# A nanobody interface on a MerR family regulator

The target is a MerR family transcriptional regulator from Exiguobacterium.

Target sequence: MYTISEISRLTQTTAHTIRYYEKEGLLFPSRTANGVRRYDETQLTWLRFVLRLRATHMPIEQIRQYVDLFLSSSDEHDTTNDRLRLLEAHQQTVRAQLQELQQTEQMITDKIAAYRRLHPSVSTDPVRFP

Starting nanobody, numbered sequentially along the chain: EVQLVESGGGLVQAGGSLRLSCVASGINVKYRPMAWYRQPPGNERDWVATILEETTSYADSVKGRFTVSRDNAKNTLYLQMNSLEPEDTATYYCWDYKKKIWGQGTLVTVSS

Here is the predicted structure of the unmutated complex.
Amino acid sequence: MYTISEISRLTQTTAHTIRYYEKEGLLFPSRTANGVRRYDETQLTWLRFVLRLRATHMPIEQIRQYVDLFLSSSDEHDTTNDRLRLLEAHQQTVRAQLQELQQTEQMITDKIAAYRRLHPSVSTDPVRFP
Amino acid sequence: EVQLVESGGGLVQAGGSLRLSCVASGINVKYRPMAWYRQPPGNERDWVATILEETTSYADSVKGRFTVSRDNAKNTLYLQMNSLEPEDTATYYCWDYKKKIWGQGTLVTVSS
Repeated sequence: MYTISEISRLTQTTAHTIRYYEKEGLLFPSRTANGVRRYDETQLTWLRFVLRLRATHMPIEQIRQYVDLFLSSSDEHDTTNDRLRLLEAHQQTVRAQLQELQQTEQMITDKIAAYRRLHPSVSTDPVRFP
Repeated sequence: EVQLVESGGGLVQAGGSLRLSCVASGINVKYRPMAWYRQPPGNERDWVATILEETTSYADSVKGRFTVSRDNAKNTLYLQMNSLEPEDTATYYCWDYKKKIWGQGTLVTVSS
């Protein structure tokens, strides 16, 4: 079991943000008899999932929709396909972000190599910009 | 109305096994964040296990011996307890994280 301070440190997320996610129905911490929040490994794993969705710009409202769907799922009203559609749509957004980062990393690599060829030792060499 | 009813407790010898049941009404246990807790005699409630969606987590003292599971058709949460030790003697409670409710508990006594 982790305290809120330990979870905050492990996830590099403020205690205020963690409490906000609980208030929004995205987290389910345990409570001690004195009302102190406690988190197990399952809740740490779940918080990391929520944080990754947020870091990739999934709106809070869509994350709430996902959580509400899985909490309401039953044999009569199985929400698996609805939850899958939400996650697949976000996966496409993440794939686009990954492609942009890969292109940016390559452009930076090429730029660094060009500068190293132009400025190997002496400051009197002219600087050229493509 | 939401209710949780634990059962399956009893007297068992060390090294034995028990399966506890938590029958829910007013909620669906499918995917729901739920837990087992236990209260040893004269002590506070201790966390035992959590199930959240497809993920499970266990207290170090029960890892490898206890397994939490669900039967969606019976709307029931289970705790399979194997290789029981005298230290496992407690009243066992089912907990629903969303509604923040307890069951009434079921007593497990492990004799040496």

The structures and binding effects described here are inferred by computation, not observed in experiments.

## CDR2 and its neighbors

The first variant makes the changes R32Y/L52R, in the binder's CDR1 and CDR2 loops. The starting design, which serves as the baseline, has no reliable placement on the target, so the partners of the old residues are unknown. The variant ranks lower. Moving a positive charge from one loop to the other leaves the placement unresolved.

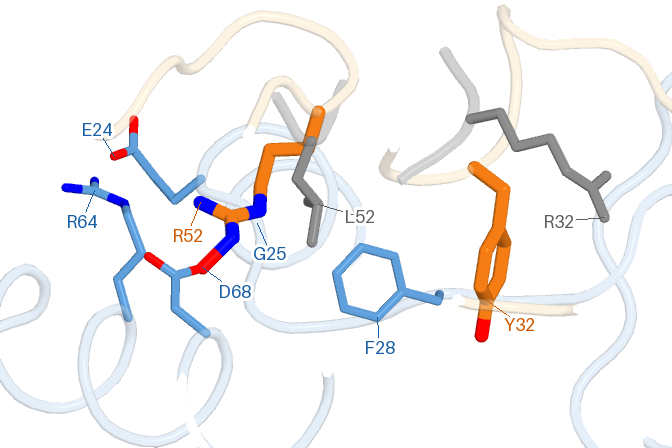
R32Y/L52R near target E24, F28 and D68, with the old binder laid onto the new pose, old side chains in gray, new ones in orange and target residues in blue. These views use one predicted model apiece and draw its polar contacts as dashes; the description keeps to bonds found in a majority of the models.

L52F/E53K puts an aromatic ring in CDR2 and reverses the charge beside it. It comes out behind in the prediction, with no dependable contacts to explain why.

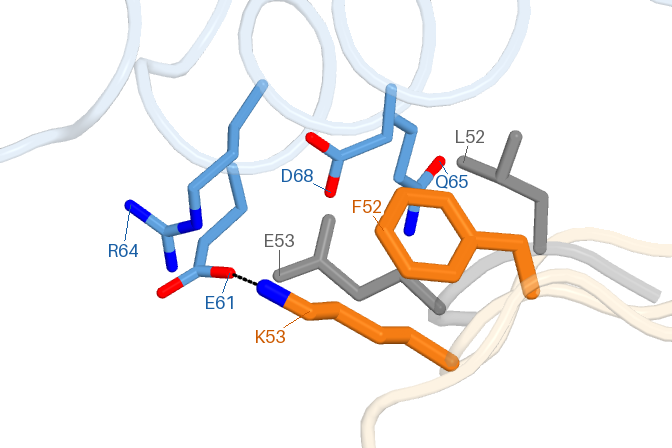
L52F/E53K near target E61, R64 and D68, with the old binder overlaid on the new pose.

Further along CDR2, T56I/S57T replaces a polar side chain with a hydrophobic one and adds a methyl group to its neighbor. The pair is computed to be unfavorable, and the binder's position stays uncertain.

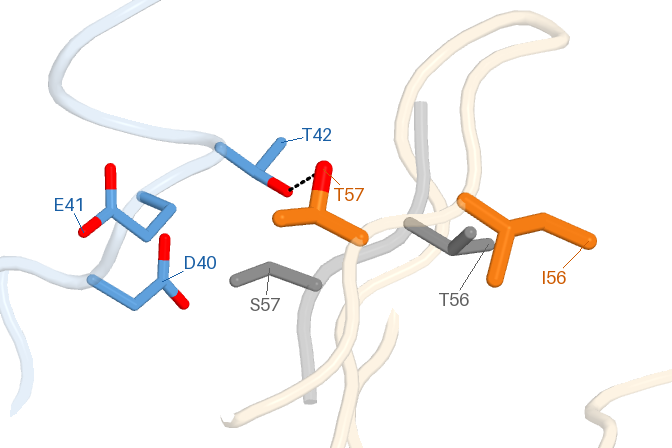
T56I/S57T beside target D40, E41 and T42.

L52V/E53R shortens the CDR2 leucine and exchanges the adjacent acid for arginine. This variant ranks below the baseline and finds no clear site on the target.

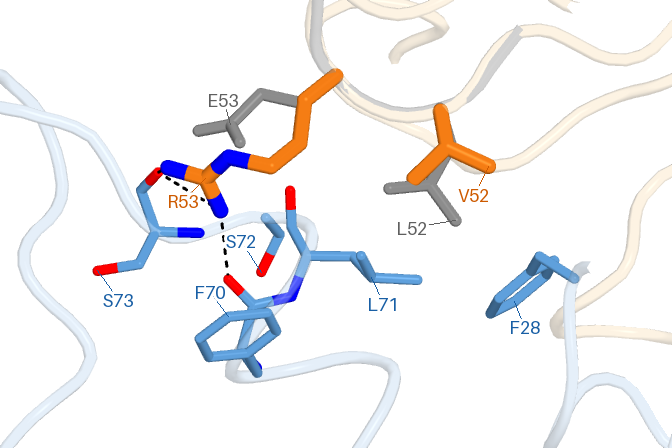
L52V/E53R near target F28, F70 and L71, with the old binder overlaid on the new pose.

T50Y/E53V/T55Q reshapes CDR2 more widely, enlarging two threonines and removing a negative charge. The prediction puts it behind, again without a trustworthy arrangement of the two proteins.

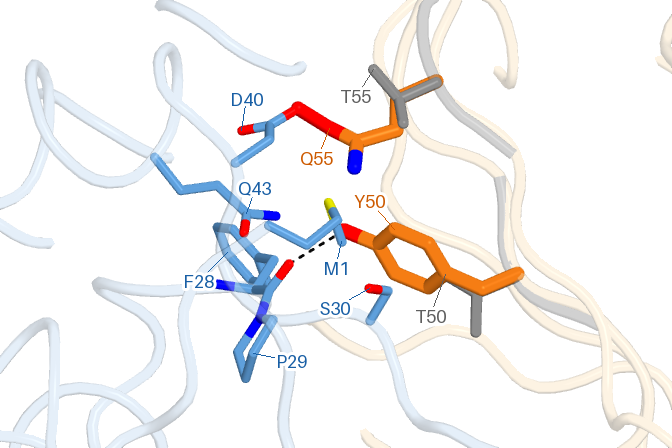
T50Y/T55Q near target M1, F28 and D40, with the old binder overlaid on the new pose.

With L52E/T55K, CDR2 gains an acid and a base in place of neutral residues. The result is computed to be unfavorable, and whether either charge finds a partner is unclear.

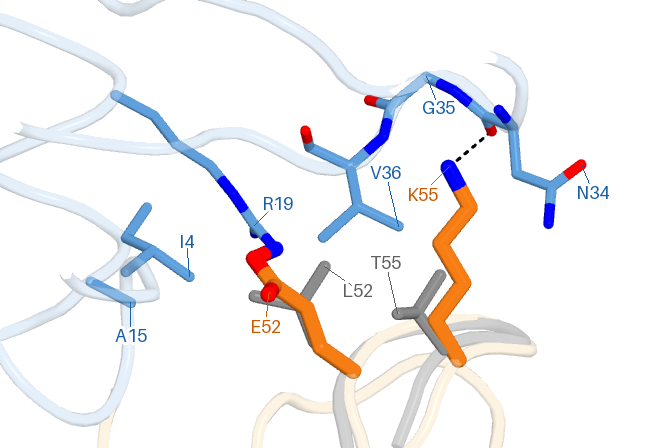
L52E/T55K near target I4, R19 and N34, with the old binder overlaid on the new pose.

L52F/S57F gives CDR2 two phenylalanines. It ranks lower, and the extra hydrophobic surface does not settle the binder anywhere in particular.

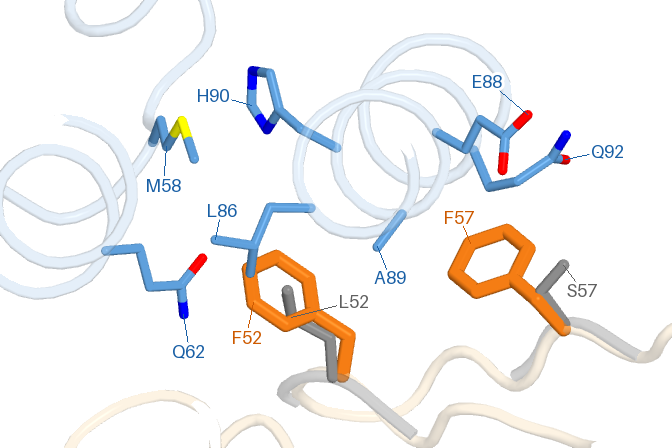
L52F/S57F near target M58, L86 and H90, with the old binder overlaid on the new pose.

## Across the three loops

Y31R/Y97F replaces a CDR1 tyrosine with arginine and strips the hydroxyl from a CDR3 tyrosine. Neither old residue has known partners. The variant comes out behind, and its pose is too uncertain to suggest a cause.

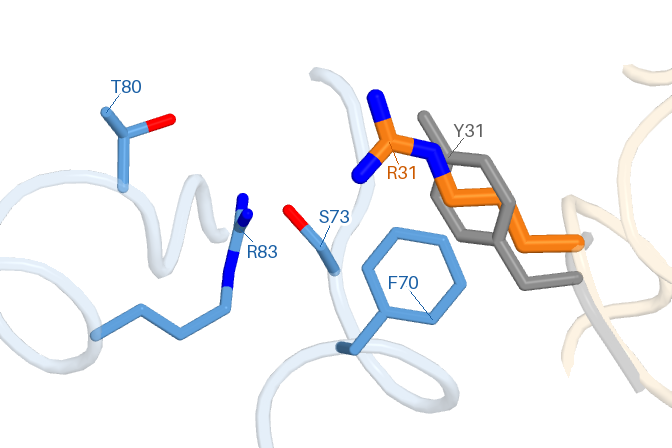
Y31R beside target F70, S73 and R83.

K30S/T56N removes a positive charge from CDR1 and places an amide in CDR2. These changes are computed to be unfavorable, with the binding site still undefined.

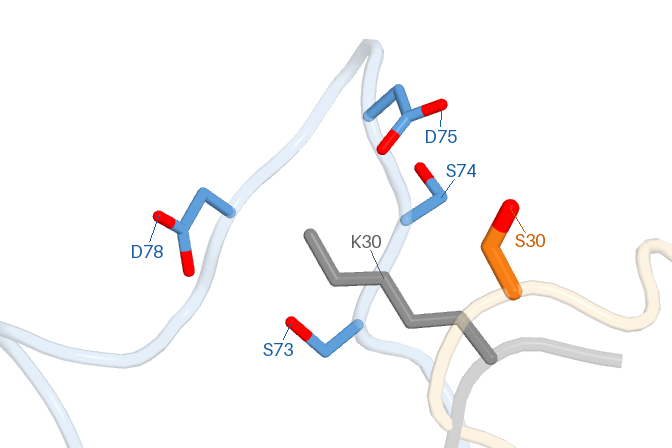
K30S beside target S74, D75 and D78.

T50Q/L52Y brings larger side chains capable of hydrogen bonding into CDR2. It ranks below the starting design and offers no reliable contacts to interpret.

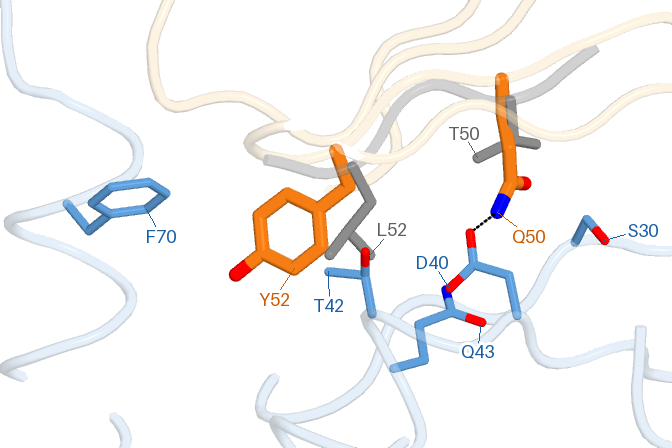
T50Q/L52Y near target D40, T42 and F70, with the old binder overlaid on the new pose.

N28D/E53D/Y97K adds an acid to CDR1, shortens one in CDR2 and swaps the CDR3 tyrosine for lysine, all at positions without known partners. It ranks far higher and becomes the baseline.

The binder now has a well-defined pose. Its K97 forms a salt bridge with target D40, lies against target F28, and hydrogen bonds to the F28 backbone and to target S30. Binder D53 rests against target F70, while binder D28 meets target S74, close to the like charge of target D75. Lysine plausibly suits its site because its hydrocarbon stem can lie along a ring while its charged tip reaches an acid. The changes arrive together, however, so none can be credited alone.

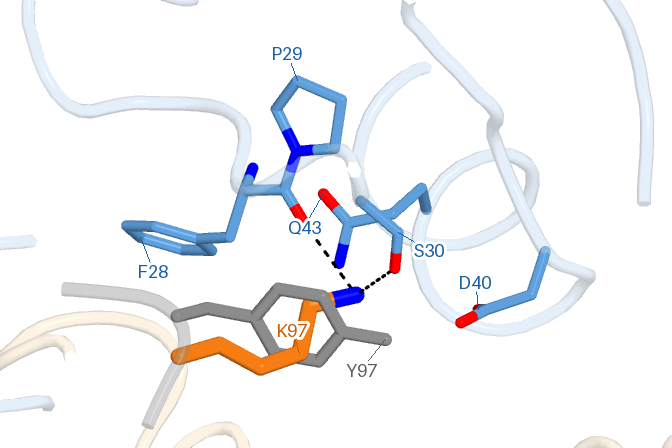
Y97K beside target F28, S30 and D40.

## The surfaces around target W46 and L71

D28N/L52F/T56S restores the CDR1 asparagine and alters two CDR2 residues. In the baseline, binder D28 sits by target S74 and D75, L52 presses against target T42 and W46, and T56 only grazes target E41 and T42. The variant ranks about level, so the baseline stays.

Binder N28 still meets target S74 without the charge conflict, binder K30 gains a salt bridge to target D75, and F52 reaches target F28, W46 and L71. Binder S56 brushes target T42. Meanwhile, binder Y31 and R32 lose their interactions with target L71, and binder T55 no longer rests on target T42. The gains and losses may simply cancel.

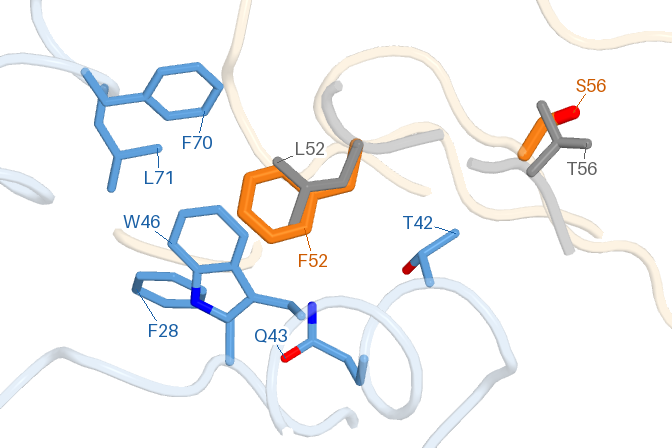
L52F/T56S among target F28, T42, W46 and L71.

D28K/Y31G/R32L rewrites much of CDR1. Besides D28 at target S74, it replaces Y31, which nestles against target F70, L71 and S73, and R32, which hydrogen bonds to the backbone of target L71. The variant falls far behind in the prediction and loses its defined pose. Glycine has no ring to pack and leucine has no side-chain donor, which could outweigh any benefit of a lysine near target D75.

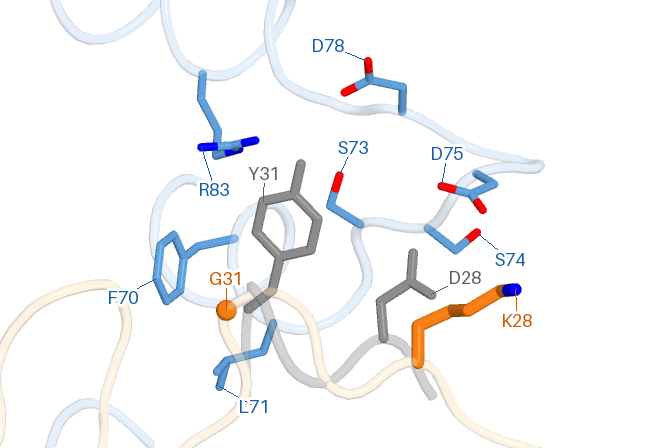
D28K/Y31G beside target F70, L71, S74 and D75.

L52H/T55H/K98W introduces rings in CDR2 and CDR3. Binder L52 contacts target T42 and W46, T55 leans on target T42, and K98 lies against target F28 and L71. The combination is computed to be strongly unfavorable, and the binder can no longer be placed reliably. Tryptophan may be too bulky where a flexible lysine fits, or histidine too polar for the leucine's site, but the effects cannot be separated.

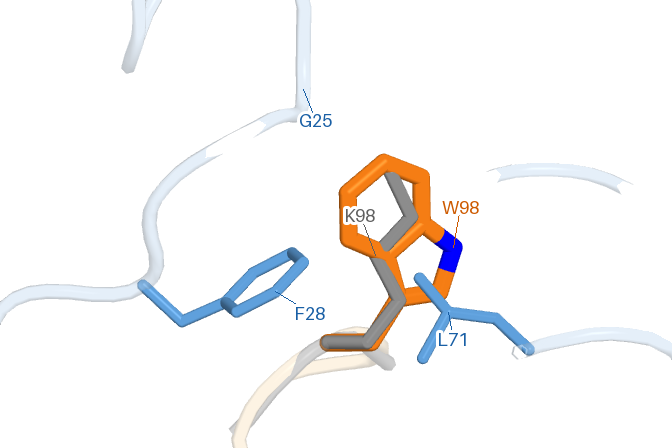
K98W near target G25, F28 and L71, with the variant overlaid on the earlier design's pose.

## CDR1 and the flanks of CDR2

M34L/I51V makes two conservative hydrophobic changes. Binder M34, at the end of CDR1, has no persistent target contact, and I51 in CDR2 only skims target T42. The modelled interface improves, and both changes join the baseline. The contacts do not explain this, since L34 and V51 meet the target no more than their predecessors do. One possibility is that they adjust the packing that supports the loops.

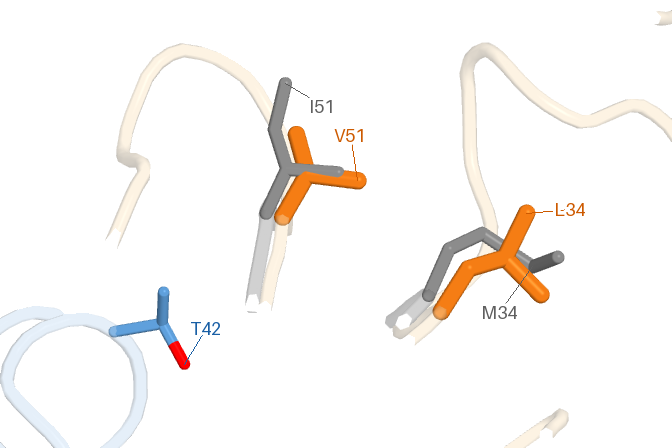
M34L/I51V with target T42.

K30R/T56Y changes a CDR1 lysine with no lasting target partner and a CDR2 threonine in glancing contact with target T42. The variant comes out ahead in the prediction and is carried forward. Binder R30 forms a salt bridge with target D75, while Y56 still only brushes target T42. Arginine's broad charged group may hold the acid more steadily than lysine does, although a contribution from the tyrosine cannot be excluded.

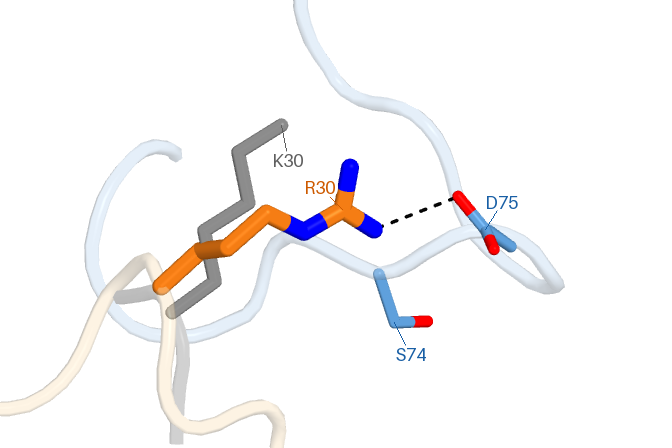
K30R beside target S74 and D75.

R30H/Y31S/Y56H exchanges the arginine paired with target D75, the tyrosine against target F70, L71 and S73, and the tyrosine near target T42. The modelled interface deteriorates sharply.

Binder H30 has no stable partner, as might be expected of a shorter, mostly neutral side chain, and H56 remains peripheral. Binder S31 touches target F70 and hydrogen bonds to its backbone, but does not reach target L71 or S73. Elsewhere, binder P33 gains contact with target L71, while binder L52 loses the contact it makes with target F28 in the current baseline. The new interactions probably cannot make up for the missing salt bridge and aromatic packing.

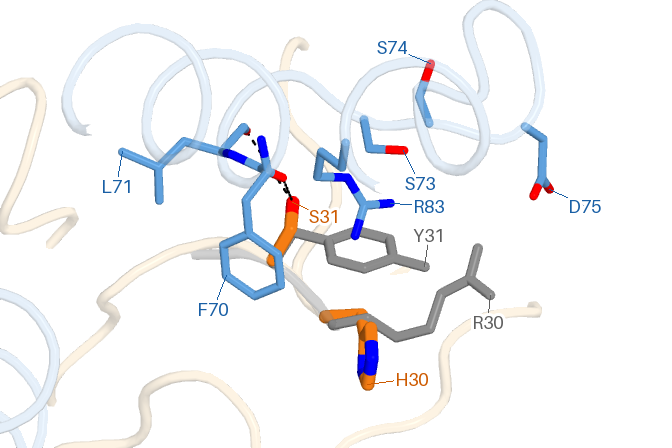
R30H/Y31S beside target F70, L71, S73 and D75.

Y31F/T50F places phenylalanine in both CDR1 and CDR2. Binder Y31 sits against target F70, L71 and S73, while T50 fits against target D40 and T42 and hydrogen bonds to that aspartate. The variant ranks far lower, with no dependable pose. A ring at position 50 cannot supply the side-chain hydrogen bond and may crowd the site. Losing the tyrosine hydroxyl could matter too.

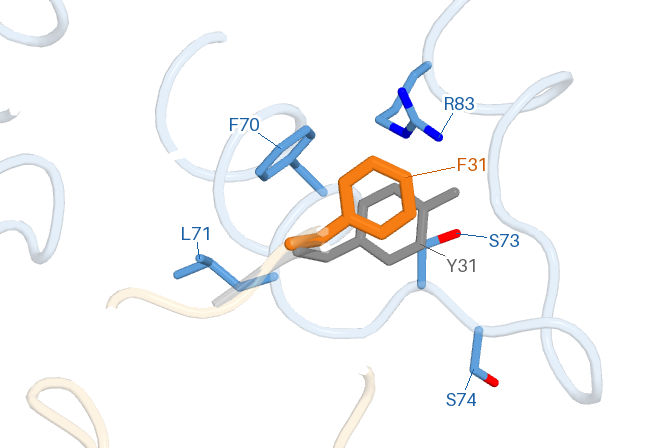
Y31F near target F70, L71 and S73, with the variant overlaid on the earlier design's pose.

## The whole interface

The best design overall carries N28D/K30R/M34L/I51V/E53D/T56Y/Y97K. It ranks far above the start and has a confidently predicted interface.

Final sequence: EVQLVESGGGLVQAGGSLRLSCVASGIDVRYRPLAWYRQPPGNERDWVATVLDETYSYADSVKGRFTVSRDNAKNTLYLQMNSLEPEDTATYYCWDKKKKIWGQGTLVTVSS

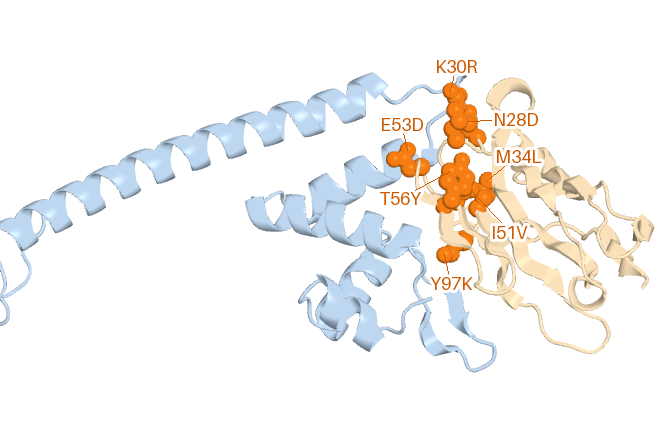
The final complex, with the target in pale blue, the binder in pale orange and the side chains that differ from the start as orange spheres.

The predictions favor a binder that covers the target's hydrophobic F28, W46, F70 and L71 while offering positive charges to its D40 and D75. Here those charges come from lysine at binder position 97 and arginine at 30. Between them, the favored arrangement has tyrosine at 31 against target F70 and L71, arginine at 32 bonding to the L71 backbone, and a short aspartate at 53 against target F70. Binder P33, L52 and K98 help cover target F28, with the leucine also reaching target T42 and W46.

Around target D40 to T42, the predictions favor keeping small hydroxyl-bearing side chains in CDR2: T50 bonds to target D40, S57 bonds to the backbone of target E41, and T55 rests on target T42. The binder's framework takes part as well, with Y37 hydrogen bonding to target S30 and W47 lying against target M1 and D40. Away from close contact, binder L34 and V51 are favored as a pair.

The combinations predicted to do poorly include those that replace binder Y31 or R32, enlarge T50, or put rings at 52, 55 and 98 together. No variant that replaces L52 comes out ahead, though one with phenylalanine holds level. Every variant carries several changes, so these preferences are firmer for the combinations than for any single residue.